A phenylalanine stands out from one helix of our target, a DNA-binding MarR family transcriptional regulator from Microbacterium, and a helical minibinder lies against it. Every structure and binding verdict here comes from computation, with nothing measured at the bench.

Target: MLDRFTLIAKVLEEAAQIGRELTAGRSRPFGSHHLSRSQLEVLFVIAHAPEPISAGALAGALTVTPGAVTQLVAGLRELGLVEISTPGDDARVRAISLTADARAQVGTFEHDQVARLAPRFDGLRTSELRRLAELLAKRRG

Starting binder: DSLFDRKVRQARRMARDLRRMARRSGGSERRFYRRFARILDETADHHERLARRAEENPDDGIFFGYGARVFFNLLDFFASVYRPLKRR

This is the structural model for those sequences.
Amino acid sequence: MLDRFTLIAKVLEEAAQIGRELTAGRSRPFGSHHLSRSQLEVLFVIAHAPEPISAGALAGALTVTPGAVTQLVAGLRELGLVEISTPGDDARVRAISLTADARAQVGTFEHDQVARLAPRFDGLRTSELRRLAELLAKRRG
Amino acid sequence: DSLFDRKVRQARRMARDLRRMARRSGGSERRFYRRFARILDETADHHERLARRAEENPDDGIFFGYGARVFFNLLDFFASVYRPLKRR
Repeated sequence: MLDRFTLIAKVLEEAAQIGRELTAGRSRPFGSHHLSRSQLEVLFVIAHAPEPISAGALAGALTVTPGAVTQLVAGLRELGLVEISTPGDDARVRAISLTADARAQVGTFEHDQVARLAPRFDGLRTSELRRLAELLAKRRG
Repeated sequence: DSLFDRKVRQARRMARDLRRMARRSGGSERRFYRRFARILDETADHHERLARRAEENPDDGIFFGYGARVFFNLLDFFASVYRPLKRR
């Protein structure tokens, strides 16, 4: 008989193992560029922001100075990986997003990581997988 | 220090707290707290190894973008399980 603590522990173990598998691959997005640690950190924060992001928000997300972010963004723009826009009519408001090419490369890379996990779920019907996703999203407040 | 380093410290703090909670508990609850603490420590160990490898080898540099985010998301999930336990 499995008690609630035993079931929670099994879920935690599976989550940890999936995390290990997601990071096991060696493929590289942006293979035509030699990107620094900080450039990669910036790119993936931008990629997963729900909307174009300011330099200040990037600095906060990465816990670095705004000046450092400004330099990193400038370098990434030079490489054609990010673009800067001025939404509305206030030129002081600058929003940073991936270029279409960079977004496609991130998308392909992340798709490939998820595809490596697909066989782990072959034992589940689509309805069961949908239910699992719903249960994992469910919260208790 | 970096966001990654702060997240590692968060994982370690949660593991320490769970071990303290285990010492005050018995039975299946004690075993669970010990197991959860171990999961947190092993997860932090694993991602620290990946970070060190990425610092030493540019071909592994993707960790700093993608791999670190996998760790952060996993830690957020663990924290969501941990927080209700702490309030008790």

That phenylalanine is the target's F44. Each round makes swaps in the baseline, the best binder so far, and is judged against it.

## Round 1: Positions 43, 67 and 69

Problem: What happens with T to D at position 43 in helix 2, plus G to V at position 67 and R to W at position 69 in helix 3?

Solution: The design is predicted to bind far worse. D43 forms a salt bridge with target R20 and V67 meets target T23, but W69 keeps only F44 of arginine's target partners, F44 and H48. The binder's I62 also loses target F44 and F109, so neighboring packing may be the cost.

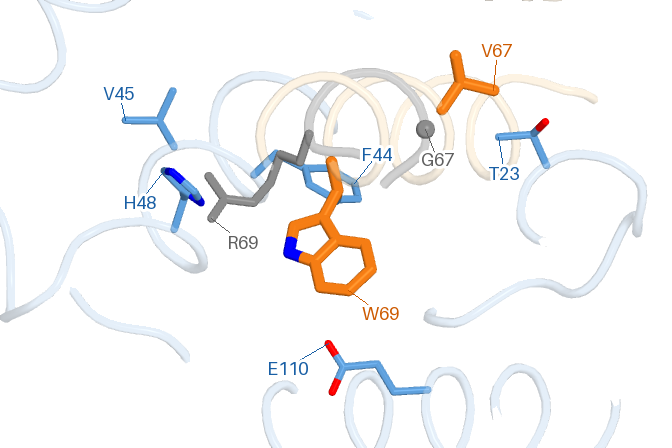
R to W at position 69 and G to V at position 67 near target T23, F44 and H48, with old side chains gray, new ones orange and target residues blue. Only one of the repeated predictions is pictured each time, with dashes for its possible hydrogen bonds; only those that persist from model to model count as bonds in the text.

## Round 2: Positions 39, 55 and 66

Problem: How do I to A at position 39 and E to R at position 55, in helix 2, combine with Y to F at position 66 in helix 3?

Solution: Predicted affinity is lower. Little A39 cannot reach target L12 and E13, and reversing the charge at 55 removes a salt bridge with target R37. F66 trades target F44 for L22.

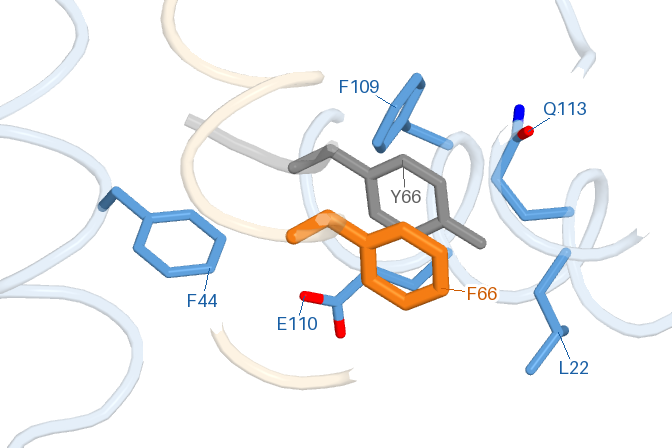
Y to F at position 66, with target L22, F44 and F109.

## Round 3: Positions 42, 66 and 69

Problem: What comes of E to W at position 42 in helix 2, Y to N at position 66 and R to F at position 69?

Solution: The variant underperforms in silico. W42 gains target A16 and R20, and F69 keeps arginine's partners. N66 hydrogen-bonds to the target's L22 backbone but abandons F44, E110 and Q113, perhaps because it is too small and polar for that patch.

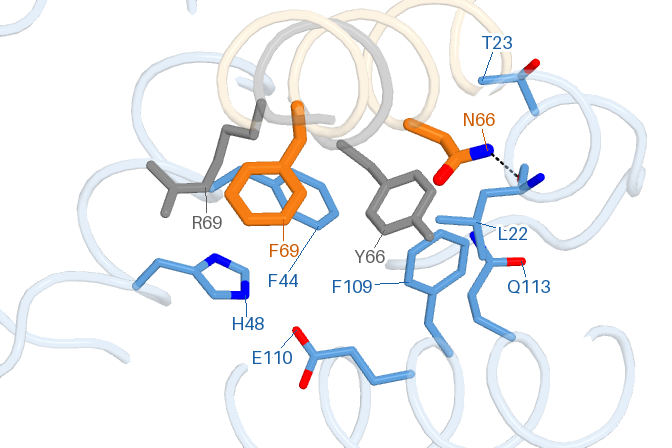
Y to N at position 66 and R to F at position 69, with target L22, F44, H48 and F109.

## Round 4: Positions 35, 60 and 66

Problem: What about R to E at position 35 in helix 2, D to Q at position 60 in the following loop, and Y to M at position 66?

Solution: The predicted effect is negative. Position 35 loses its salt bridge to target E13, although the binder's R38 takes over, and neutral Q60 gives up the pairing with target R26. M66 retains only target F109.

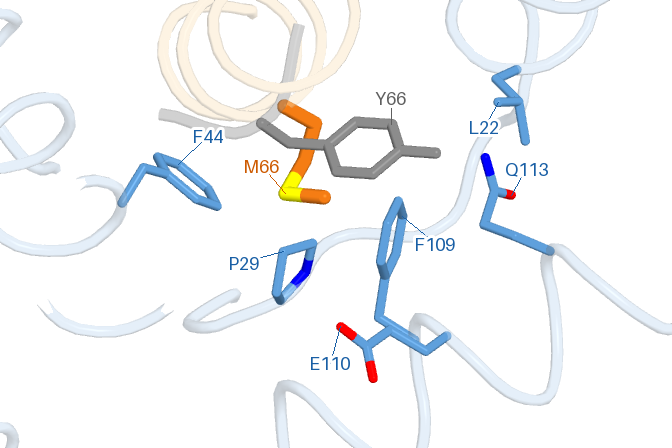
Y to M at position 66, with target F44, F109 and Q113.

## Round 5: Positions 32, 55 and 77

Problem: How does the binder respond to F to L at position 32 in helix 2, E to W at position 55, and F to Y at position 77 in helix 3?

Solution: The combination is predicted to be severely damaging. No reliable bound arrangement emerges, so only the old contacts offer clues. F32 covers target F5, I8, A9 and L12, F77 covers L12 and A15, and E55 pairs with R37. A smaller side chain, an added hydroxyl or the lost charge could each contribute.

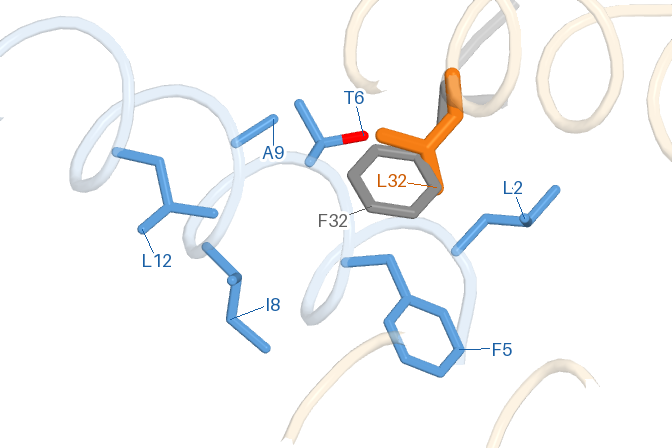
F to L at position 32, with target F5, I8, A9 and L12.

## Round 6: Positions 3, 6 and 36

Problem: What follows from L to P at position 3 and R to Q at position 6, in helix 1, with F to M at position 36 in helix 2?

Solution: Predicted affinity is much lower. P3 settles against target L62, but Q6 loses arginine's hydrogen bond to target T63. M36 only grazes target L12, and the binder's F32 and I39 lose it too, suggesting a loosened hydrophobic cluster.

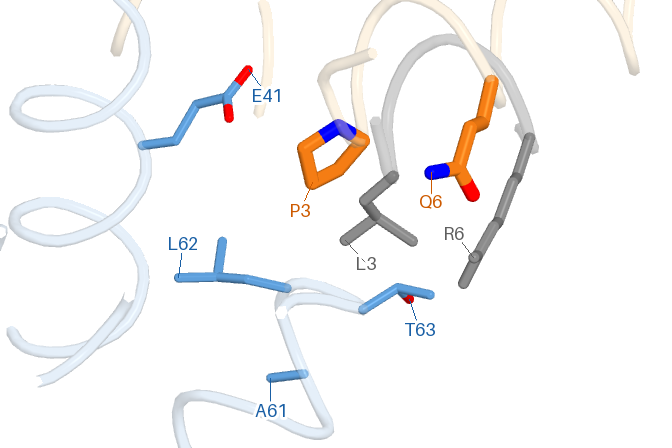
L to P at position 3 and R to Q at position 6, with target L62 and T63.

## Round 7: Positions 53, 64 and 70

Problem: Where do R to L at position 53 in helix 2, F to T at position 64 and V to I at position 70, both in helix 3, leave us?

Solution: This binder is predicted to bind worse. L53 removes a positive charge near target R26, which should help. However, position 64 moves from target R37 to P29, I70 loses target G19, and the binder's I62 leaves target P29, F44 and F109.

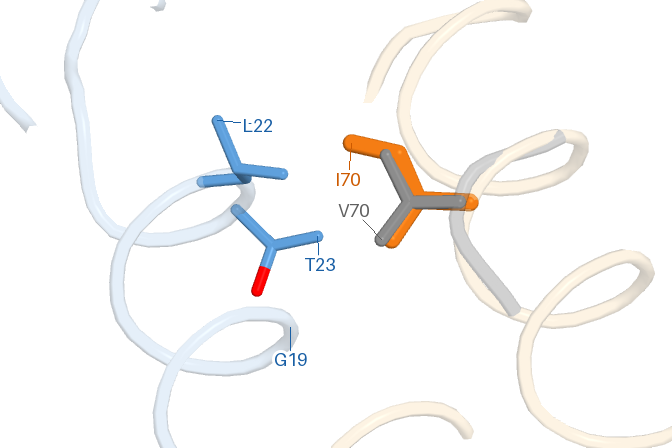
V to I at position 70, with target G19, L22 and T23.

## Round 8: Positions 6, 29 and 49

Problem: What is the effect of R to W at position 6, with E to W at position 29 and R to K at position 49 in helix 2?

Solution: The design underperforms badly in silico. W29 touches target F5 as glutamate did, and position 49 stays out of contact. W6 loses target T63 entirely, while the binder's S28 loses its hydrogen bond to target D3. These polar anchors may matter more than added bulk.

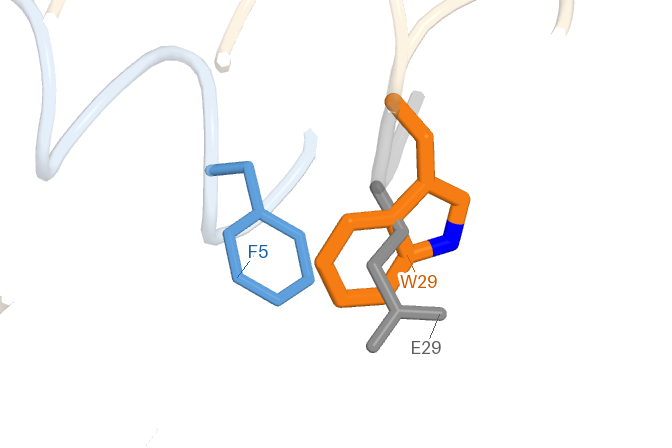
E to W at position 29, with target F5.

## Round 9: Positions 29, 53 and 77

Problem: How do E to R at position 29, R to Q at position 53 and F to H at position 77 fare?

Solution: The predicted effect is strongly negative. Q53 hydrogen-bonds to target R26, but R29 leaves target F5 and the binder shifts on the target. H77 gives up target L12 and A15, plausibly being too polar for them.

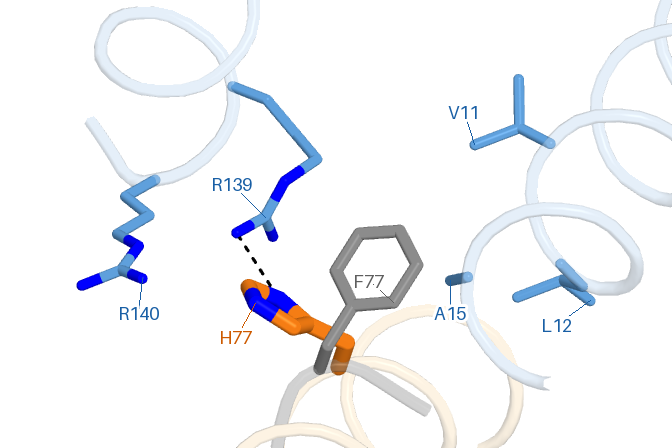
F to H at position 77, with target L12, A15, R139 and R140.

## Round 10: Positions 64, 77 and 78

Problem: What if helix 3 takes F to Y at position 64, F to P at position 77 and F to W at position 78?

Solution: Predicted affinity is far lower, and the complex cannot be modelled with confidence. The original rings rest on target R37, on L12 and A15, and on L12 and A16, respectively. Proline disrupts helices and tryptophan needs extra room, but neither is tested alone.

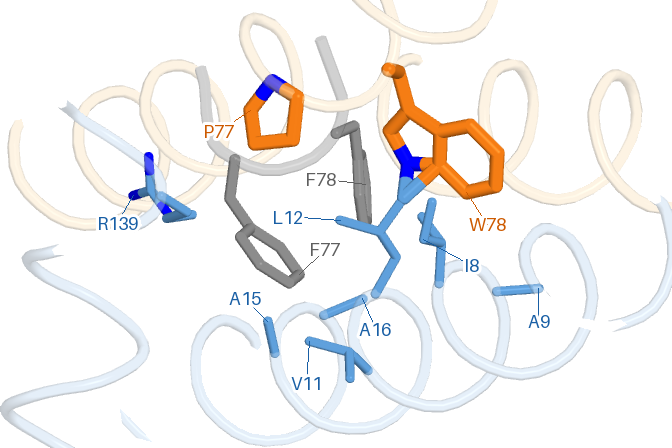
F to P at position 77 and F to W at position 78, with target L12, A15 and A16.

## Round 11: Positions 39, 64 and 77

Problem: What do I to L at position 39, F to M at position 64 and F to I at position 77 do?

Solution: They are predicted to be damaging together. L39 adds target A16, but the binder's F78 loses it. M64 moves from target R37 to L40, and branched I77 scarcely reaches target L12. Shape seems to count even among hydrophobic residues.

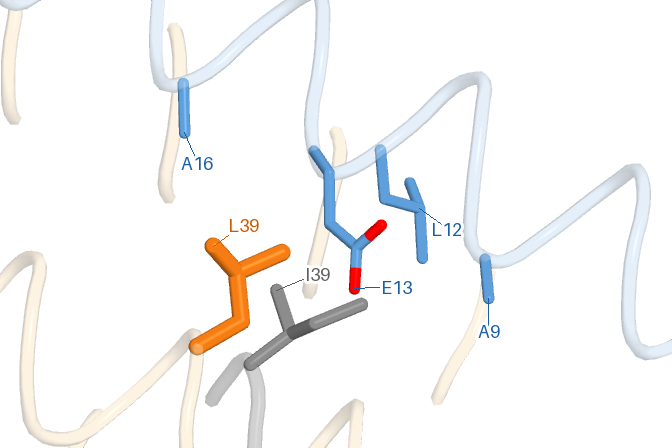
I to L at position 39, with target L12, E13 and A16.

## Round 12: Positions 66, 69 and 77

Problem: What happens with Y to L at position 66, R to W at position 69 and F to M at position 77?

Solution: The design is predicted to bind better, and all three swaps enter the baseline. L66 keeps tyrosine's partners and adds target T23. W69 lies against target F44 and H48, while flexible M77 keeps target L12 and A15 and reaches R139. Helix 1 gains hydrogen bonds to target E41. W69 also appears in round 1, so its value may depend on its neighbors.

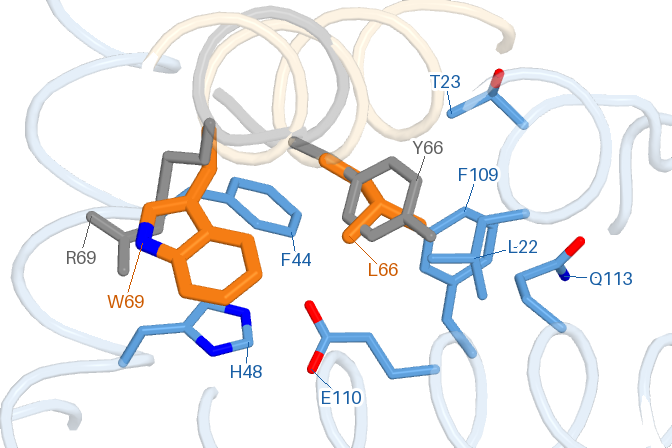
Y to L at position 66 and R to W at position 69, with target T23, F44, H48 and F109.

## Round 13: Positions 43, 68 and 77

Problem: How about T to D at position 43, A to M at position 68 in helix 3, and M to F at position 77?

Solution: This version is predicted to bind much worse. M68 reaches target L40 and E41, F77 keeps methionine's partners, and D43 merely brushes target R20. The binder shifts, and its S2 and R6 lose hydrogen bonds to target E41 and T63. The swapped residues' own contacts hardly explain the drop, though D43, shared with round 1, is a suspect.

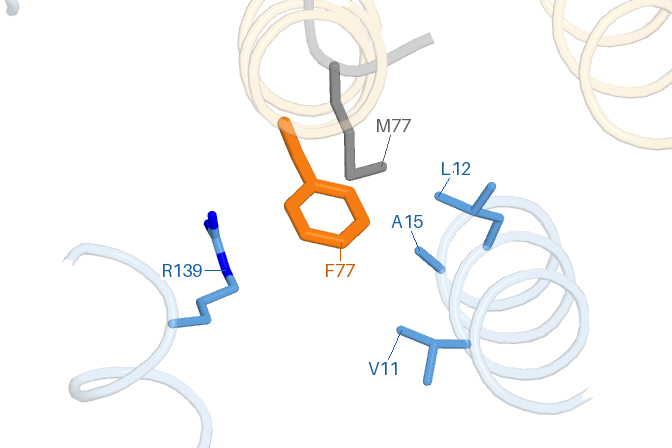
M to F at position 77, with target L12, A15 and R139.

## Round 14: Positions 63, 67 and 68

Problem: What results from F to D at position 63, in the loop before helix 3, with G to V at position 67 and A to M at position 68?

Solution: The variant outperforms the baseline in silico and replaces it, carrying all three swaps forward. D63 trades packing around target G25 to S27 and F109 for a salt bridge with R28. M68 extends over target L40, E41 and F44, which alanine hardly reaches. V67 stays marginal at target T23, though it may stiffen the helix. None can be credited alone.

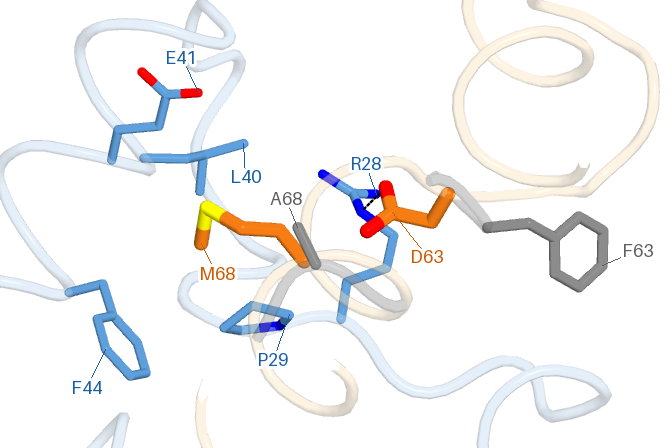
F to D at position 63 and A to M at position 68, with target R28, L40, E41 and F44, and the old binder overlaid on the new pose.

## Round 15: Positions 50, 55 and 66

Problem: How do L to R at position 50 in helix 2, E to D at position 55 and L to F at position 66 play out?

Solution: Predicted affinity falls sharply. R50 adds hydrogen bonds to the target's T23 and A24 backbone, D55 keeps target R37, and F66 trades target G25 for L22 and Q113. Yet D63 loses target R28 and W69 loses target P29, suggesting that larger side chains displace their neighbors.

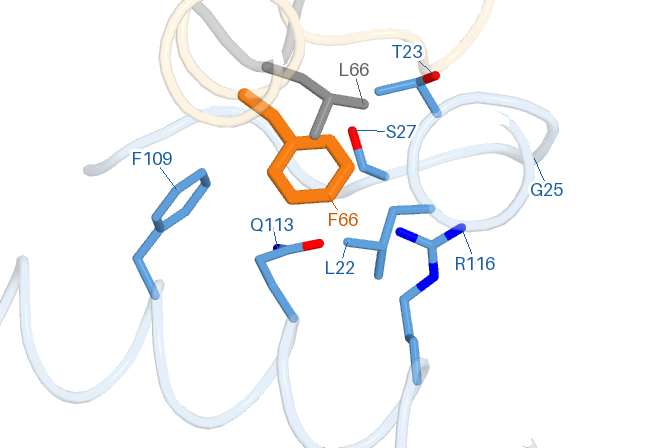
L to F at position 66, with target L22, T23, F109 and Q113.

## Round 16: Positions 55, 66 and 74

Problem: What about E to K at position 55, L to Y at position 66 and L to K at position 74 in helix 3?

Solution: The set is predicted to be highly damaging. Y66 gains hydrogen bonds to target L22, Q113 and R116, but K55 forfeits the salt bridge with target R37. K74 leaves target A15 and A16 for G19, and its charge probably suits this nonpolar stretch poorly.

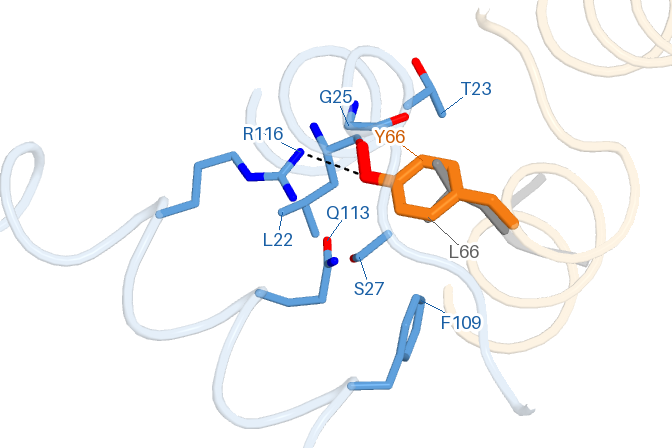
L to Y at position 66, with target L22, F109, Q113 and R116.

## Round 17: Positions 66, 69 and 72

Problem: What comes of L to Y at position 66, W to M at position 69 and F to V at position 72 in helix 3?

Solution: The binder is predicted to bind worse. In the baseline, W69 spreads across target P29, F30, L43, F44, A47, H48, V106 and F109, whereas M69 keeps only F44 and H48. V72 loses target F44, and although Y66 picks it up, that apparently falls short. D63's salt bridge also disappears.

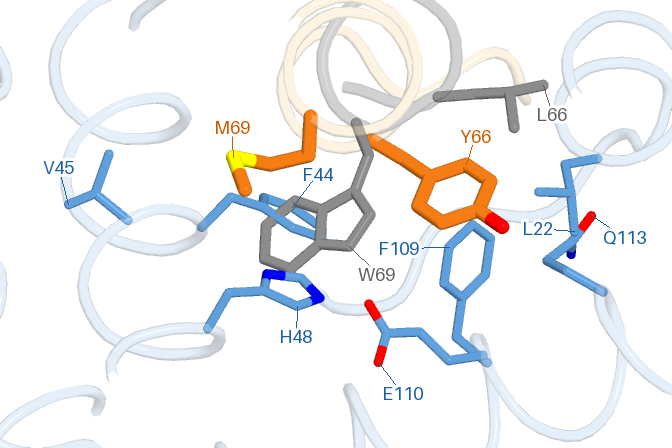
W to M at position 69 and L to Y at position 66, with target F44, H48 and F109.

## What this target wants

The best design comes from round 14. It combines D63, L66, V67, M68, W69 and M77, has a confidently modelled interface, and is predicted to bind far better than the start.

Final binder: DSLFDRKVRQARRMARDLRRMARRSGGSERRFYRRFARILDETADHHERLARRAEENPDDGIDFGLVMWVFFNLLDMFASVYRPLKRR

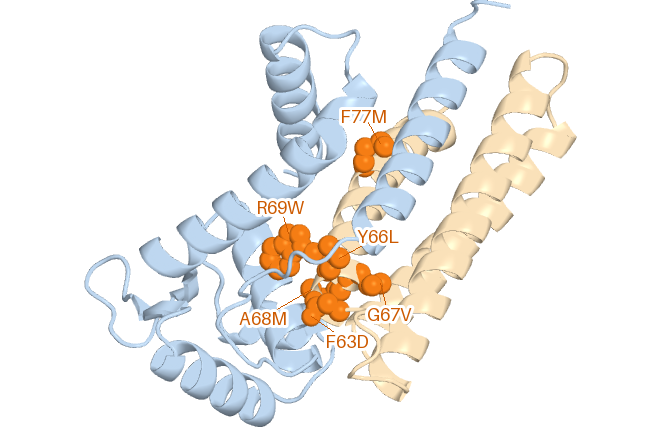
The final complex, with the target pale blue, the binder pale orange and side chains that differ from the start as orange spheres.

The predictions favor hydrophobic coverage of two patches. Around target F44 and F109, they favor a broad tryptophan at binder position 69, supported by leucine at 66, methionine at 68 and phenylalanine at 72. Along target L12, A15 and A16, they favor the binder's F32, F36, I39, L74, M77 and F78. Between the patches, the binder's L50 and V70 cover target T23.

At the edges, the favored design has complementary polar groups: acids at 55 and 63 for target R37 and R28, arginine at 35 for target E13, and arginine at 6 for target T63.

Since swaps come in groups, the warnings are inferences. The predictions discourage positive charge at 55, aspartate at 43, charged or polar residues at 74 and 77, proline within helix 3, smaller side chains against target L12, and a return to aromatic rings at 66 once W69 is in place.